# Shaping a nanobody against a bacterial nucleotidyltransferase domain-containing protein

The target is a bacterial nucleotidyltransferase domain-containing protein: MPRAATPLGEKDFLRGPDSSVPRGSVPIEDVYRQIAEFAREAGARRVILFGSRARGTNRPKSDIDLAIEGCPDFYALYDRLQDELWSLLELDIVNLDGHVSDELRREIARDGKVLYESEDA

The starting nanobody, numbered sequentially along its chain, is: EVQLVESGGGLVQPGGSLRLSCAASGFTVESSPVGWFRQAPGQEREFVAAIYPFSGTTDYSDSAEGRFTISRDNAKNTVYLQMNSLKPEDTGVYFCARARGPRGSGVRYVWGQGTQVTVSS

Predicted starting complex, target first:
Amino acid sequence: MPRAATPLGEKDFLRGPDSSVPRGSVPIEDVYRQIAEFAREAGARRVILFGSRARGTNRPKSDIDLAIEGCPDFYALYDRLQDELWSLLELDIVNLDGHVSDELRREIARDGKVLYESEDA
Amino acid sequence: EVQLVESGGGLVQPGGSLRLSCAASGFTVESSPVGWFRQAPGQEREFVAAIYPFSGTTDYSDSAEGRFTISRDNAKNTVYLQMNSLKPEDTGVYFCARARGPRGSGVRYVWGQGTQVTVSS
């Protein structure tokens, strides 16, 4: 088992401190801001919140439903959101540039709230 | 490349104060959780304090609560730890860390090099 020779060895980085690290929740608006920042850094054109949270009918543990449009590398953004977003809420992420049913497109058009839109949009 | 550089450590008498600084580059301190950890000789690294994205809610270990204050200067991209009422048991190397997660493989960290704090009569 290799060990780094520094206080910041590879093992410490990969494992991190244990579960005693605080997992304090942040307000949902700060989660949305983080999503917007990740989208901006990924070069996405638009990210839309839909589903119960967009309608205001959600429960506290409801999923975060996201529709992403115009992202050069959708899967990189998808992976980053699933790995790095500071929330334990489930993410349901749809690529609007891919195959999306007419029914789902109508729901997103009806209820969607834009979390991020690039200046070029 | 993400980098964190701690400074401000030193030798101080019990009851004294120190302010630690964590200068960050390669990411924006406002958009990620950033925390302070410490490690005494022969001990595992332990959580001290964290500040969360955007609205800046904070969290503290039991030993830090009431004595230490984490803060952030977004213009300088720097996180601080104000330590008051220092005790010999606060002695150790203090590390700044940027957190990712908690999704996927759990919380993961990028660490600074650490700054030594010694509380001794």

Every structure and every effect on binding described here comes from a predictive model and its scoring of the interface, with nothing measured.

## CDR3 beside target Glu84

The first design swaps binder arginine 100 to leucine. This CDR3 arginine lies against target Glu84 and forms a salt bridge with it. The swap is predicted to improve binding, so the design becomes the parent, the best so far and the base for further swaps. Leu100 still touches Glu84, in a shifted pose. Exposed salt bridges often gain little over contact with water, so a compact nonpolar side chain may serve better here.

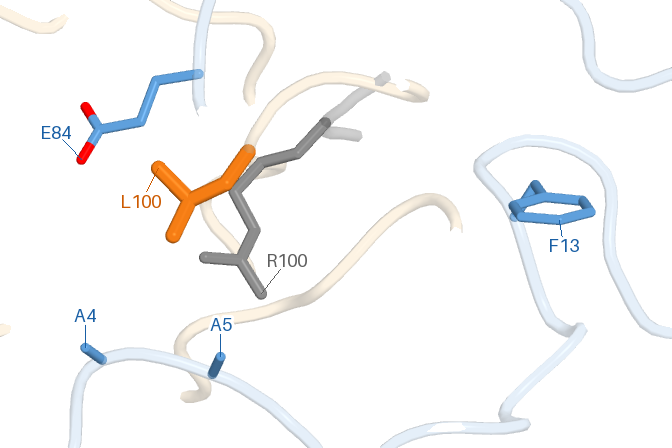
Binder arginine 100 (gray) to leucine (orange), with target Ala4, Ala5, Phe13 and Glu84 in blue. These views use one predicted model apiece and draw its polar contacts as dashes; the text follows the consensus of the predictions, so the two can differ.

Next door, glycine 101 goes to glutamate. The glycine makes a backbone-to-backbone hydrogen bond with target Glu84. Computed binding goes down sharply, and the model cannot place the binder reliably. A side chain probably crowds this close approach, while also bringing negative charge toward target Asp83 and Glu84.

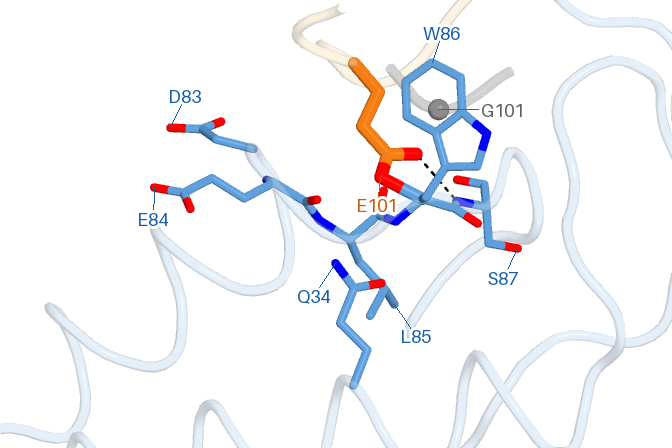
Glycine 101 to glutamate, beside the target stretch from Asp83 to Ser87.

## The loops around target Trp86

In CDR1, proline 33, which rests on target Trp86, changes to lysine. This design is a far poorer predicted binder, with no dependable docking arrangement. A flexible, charged chain is likely a poor substitute for a small nonpolar ring against the tryptophan.

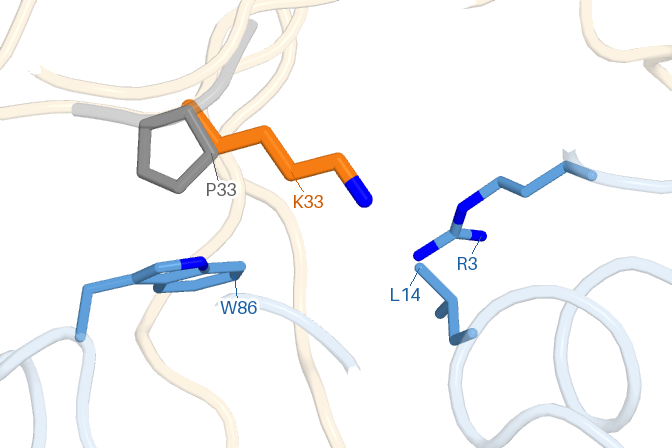
Proline 33 to lysine, with target Arg3, Leu14 and Trp86.

Two swaps come together: serine 31 to histidine in CDR1 and tyrosine 52 to phenylalanine in CDR2. The serine's backbone hydrogen-bonds to target Gln34, while the tyrosine touches target Leu14, Gly24, Val26 and Trp86. Computed binding is about level, and the parent stays. His31 keeps the backbone bond and meets target Glu37, and Phe52 lies against target Pro22, Val26 and Trp86. The ring may matter more than its hydroxyl, although the two swaps could offset each other.

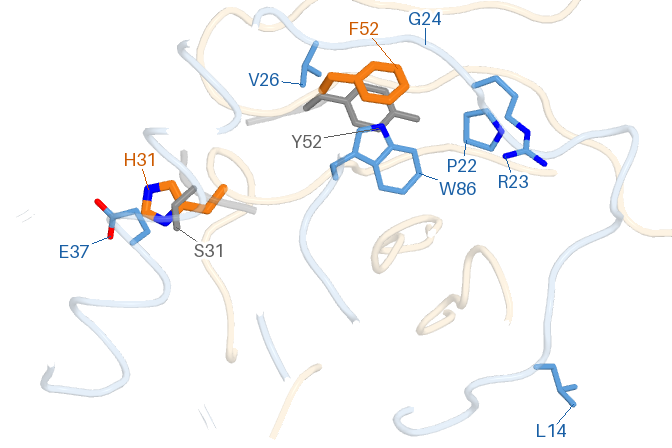
Tyrosine 52 to phenylalanine and serine 31 to histidine, with target Pro22, Val26, Glu37 and Trp86.

Back in CDR3, leucine 100 goes to tyrosine and serine 105 to leucine. Leu100 touches target Glu84, whereas Ser105 has no lasting partner. The modelled interface deteriorates. The pose moves, but Tyr100 still meets Glu84 and Leu105 finds no steady contact, so the contacts do not explain the loss.

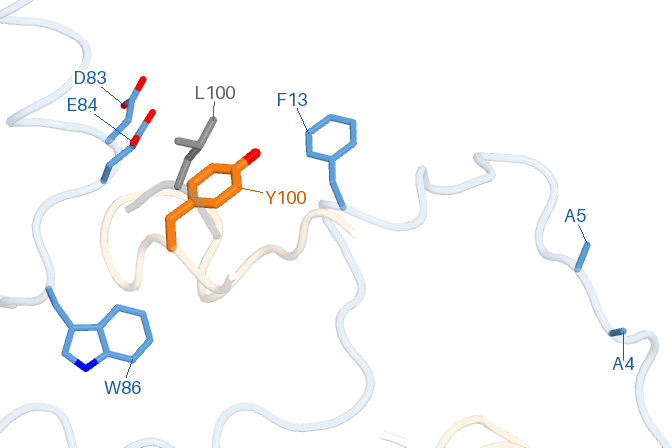
Leucine 100 to tyrosine, near target Phe13, Asp83, Glu84 and Trp86.

Another design changes serine 31 to alanine and tyrosine 52 to arginine, revisiting the backbone bond to target Gln34 and the ring against target Val26 and Trp86. It is far inferior by the score. Ala31 keeps the bond, but Arg52 only grazes target Ser25. In the altered pose, binder Thr28 gains hydrogen bonds to target Glu37 and Glu41, while binder Ser55 loses its bonds to target Asp30. Lost aromatic packing is the likeliest cause, though neither swap is tested alone.

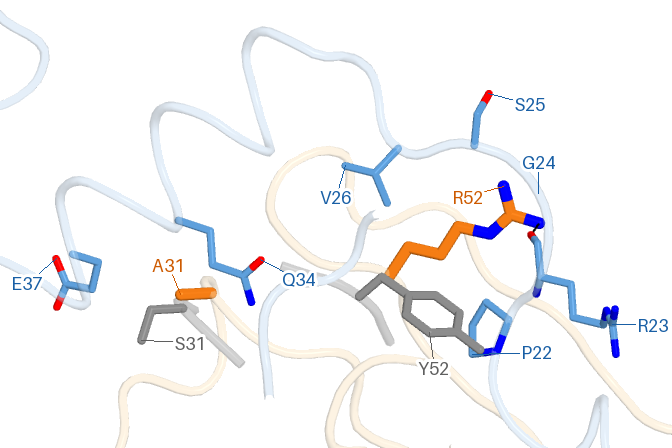
Tyrosine 52 to arginine and serine 31 to alanine, with target Ser25, Val26, Gln34 and Glu37.

Serine 55 to glycine in CDR2 is paired with valine 107 to alanine in CDR3. The serine hydrogen-bonds to target Asp30 through both backbone and side chain, and the valine leans on target Trp86. The pair is predicted to impair binding severely, and no convincing complex emerges. Losing the hydroxyl, loosening the backbone or trimming the nonpolar contact could each contribute.

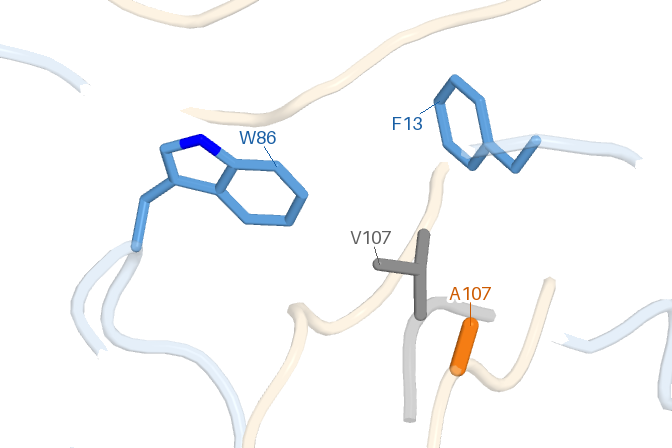
Valine 107 to alanine, with target Phe13 and Trp86.

## CDR2 on the target helix bearing Asp30

Phenylalanine 54, which lies across target Asp30, Arg33 and Gln34, is swapped to threonine. Computed binding falls steeply, and the binder's placement becomes uncertain. Even polar helix residues offer carbon surface to a broad ring, and threonine is probably too small to cover it.

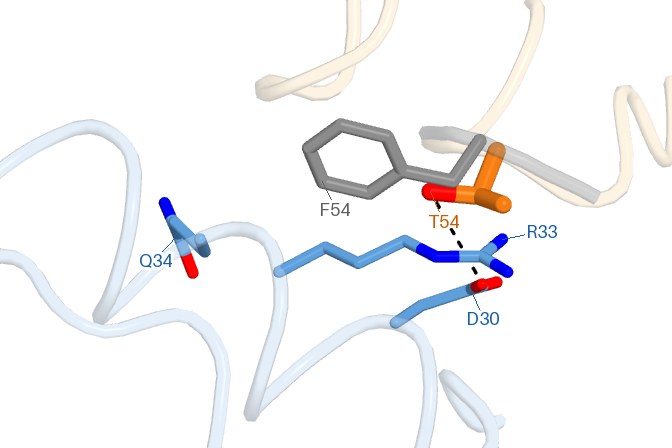
Phenylalanine 54 to threonine, with target Asp30, Arg33 and Gln34.

The same swap now accompanies arginine 108 to methionine in CDR3, where the arginine hydrogen-bonds to the backbone of target Asp83. This design is also much inferior to the parent by the score and has no reliable pose. Since Thr54 alone does similar damage, the methionine's own effect is unknown.

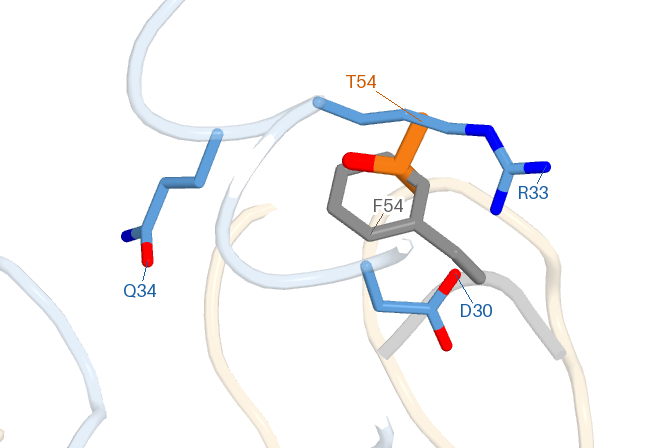
Phenylalanine 54 to threonine in the paired design, facing target Asp30, Arg33 and Gln34.

## CDR1 and its neighbouring loops

Serine 32 goes to tyrosine in CDR1, and glycine 104 to arginine in CDR3. Neither old residue touches the target consistently. The modelled interface improves, and this design becomes the parent. Tyr32 lies against target Phe38 and hydrogen-bonds to target Arg80, while Arg104 touches target Gln82 and forms a salt bridge with target Asp79. The shifted pose also pairs binder Asp59 with target Arg23. Both larger side chains seem to reach unused surface, so the credit cannot be divided.

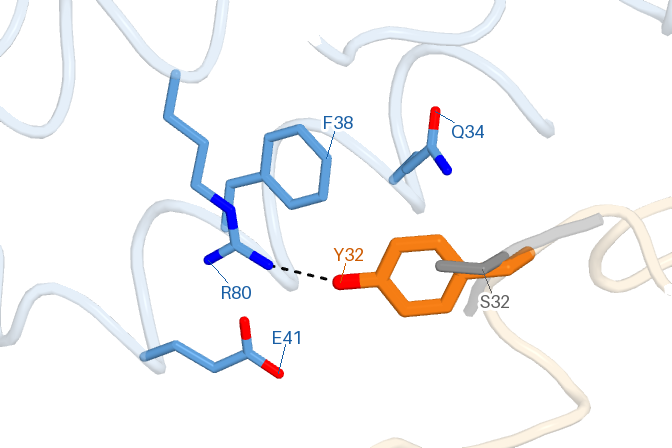
Serine 32 to tyrosine, among target Gln34, Phe38, Glu41 and Arg80.

Proline 33 to valine comes with threonine 57 to serine in CDR2. The proline sits on target Trp86, and the threonine has no regular contact. The result is a better predicted binder, and both swaps pass into the parent. Val33 keeps the Trp86 contact, Ser57 stays free, and the salt bridges to target Arg23 and Asp79 disappear as the pose adjusts. The contacts offer no clear explanation, though valine preserves the compact nonpolar character that lysine lacks.

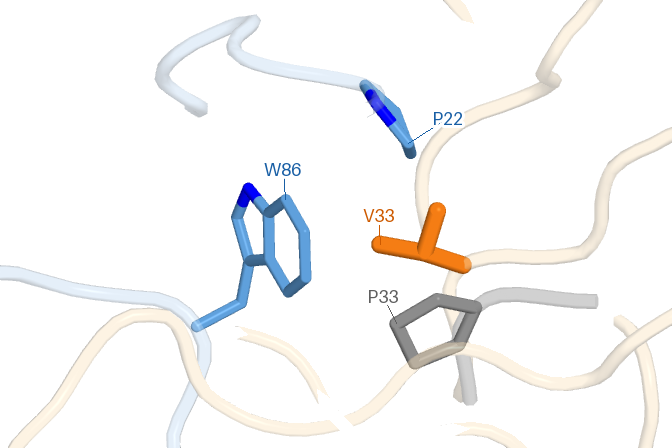
Proline 33 to valine, with target Pro22 and Trp86.

## Along the target helix from Asp30 to Glu41

Phenylalanine 54 changes to isoleucine and serine 55 to arginine. The ring covers target Asp30, Arg33 and Gln34, and the serine hydrogen-bonds to Asp30. The modelled interface deteriorates greatly. Ile54 misses Gln34, while Arg55 trades the hydrogen bonds for a salt bridge to Asp30 and contact with target Pro27. Charge pairing apparently cannot replace the close fit of the original pair.

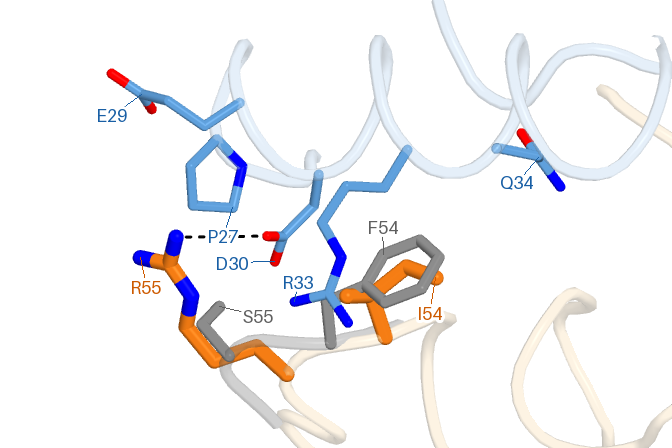
Phenylalanine 54 to isoleucine and serine 55 to arginine, with target Pro27, Asp30, Arg33 and Gln34.

Serine 31 to alanine is combined with tyrosine 32 to serine. In this parent, Ser31 contacts target Gln34 and Glu37, and Tyr32 touches target Phe38 while hydrogen-bonding to target Glu41 and Arg80. Computed binding goes down. Ala31 retains its predecessor's contacts, but Ser32 merely brushes Gln34, which points to the missing tyrosine as the probable cause.

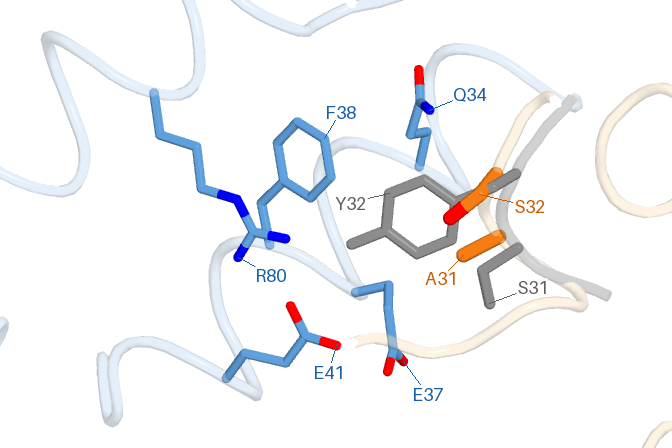
Tyrosine 32 to serine and serine 31 to alanine, with target Gln34, Glu37, Phe38, Glu41 and Arg80.

## Around target Glu84 and Glu37

In CDR3, leucine 100 goes to histidine and proline 102 to leucine. Leu100 meets target Glu84, and Pro102 rests on target Trp86 and Leu88. The design is inferior by the score. His100 adds contact with target Phe13, and Leu102 adds contact with target Ser87 and a backbone bond to target Leu85. However, binder Tyr52 loses its bond to the backbone of target Arg23, so the local gains may come at the expense of overall fit.

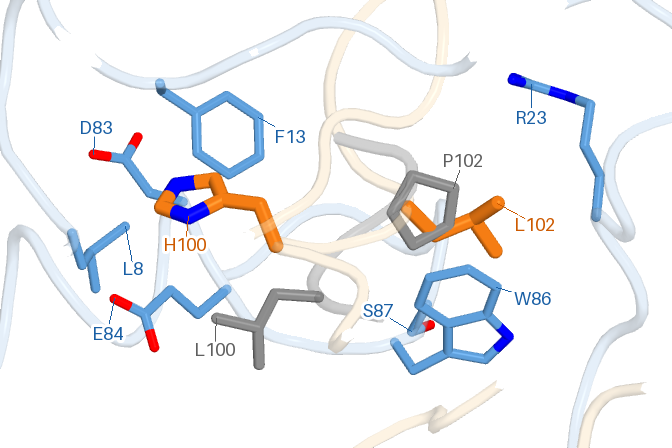
Proline 102 to leucine and leucine 100 to histidine, with target Phe13, Arg23, Glu84, Trp86 and Ser87.

Serine 31 to histidine is now made alone, where the serine contacts target Gln34 and Glu37. The swap is predicted to impair binding. His31 keeps both contacts and adds a hydrogen bond to Glu37, and binder Arg104 regains its salt bridge with target Asp79. These gains leave the decline unexplained.

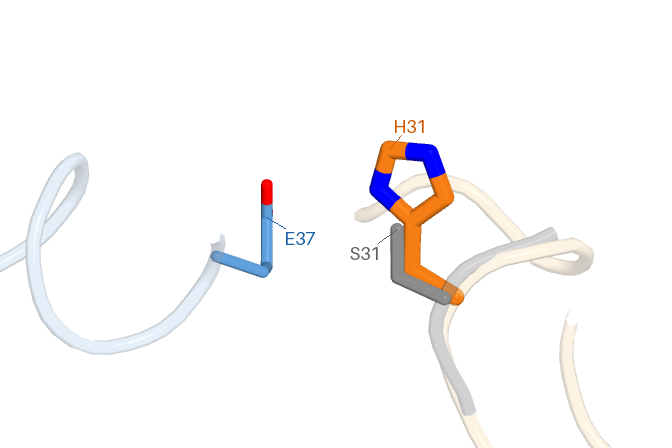
Serine 31 to histidine, beside target Glu37.

Leucine 100, lying against target Glu84, returns to arginine. This gives a poorer predicted binder. Arg100 touches Glu84 without a salt bridge, which binder Arg98 forms instead. Leucine thus outscores arginine in two backgrounds, suggesting that fit matters more than charge here.

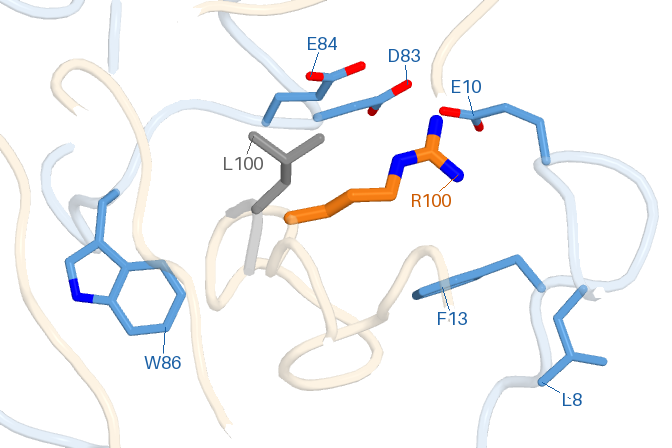
Leucine 100 to arginine, with target Phe13, Asp83, Glu84 and Trp86.

## The whole interface

The best design carries Tyr32, Val33, Ser57, Leu100 and Arg104. It is far superior to the start by the score, and its interface is confidently modelled.

Its sequence is: EVQLVESGGGLVQPGGSLRLSCAASGFTVESYVVGWFRQAPGQEREFVAAIYPFSGSTDYSDSAEGRFTISRDNAKNTVYLQMNSLKPEDTGVYFCARALGPRRSGVRYVWGQGTQVTVSS

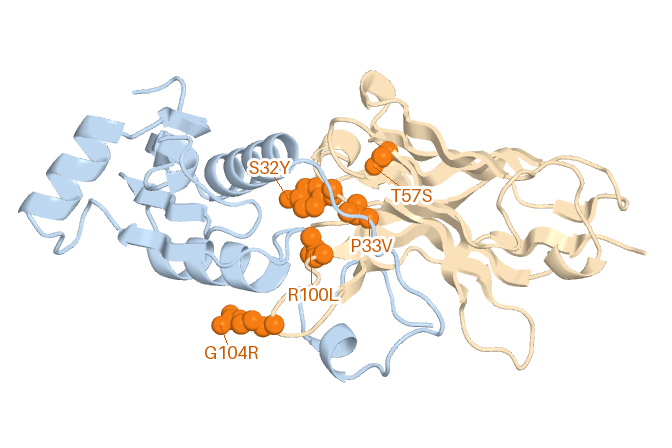
The final complex, with the target pale blue, the binder pale orange and side chains that differ from the start as orange spheres.

The predictions favor a binder that surrounds target Trp86 with nonpolar surface, using compact Val33, Ala99, Pro102 and Val107 and an aromatic ring at 52. Along the target helix, they favor Phe54 across target Asp30, Arg33 and Gln34, a small hydrogen-bonding residue at 55, and Tyr32 reaching target Phe38, Glu41 and nearby Arg80. In CDR3, they favor leucine at 100 and glycine at 101 against target Glu84. Binder Arg103, never varied, bonds to the target backbone on either side of Trp86, and Arg104 pairs with target Asp83. Several of these preferences rest on paired swaps.

The predictions argue against lysine at 33, glutamate at 101, arginine at 100, histidine alone at 31, and giving up the ring at 54 or, probably, at 52. An added salt bridge or hydrogen bond does not by itself make a better predicted binder.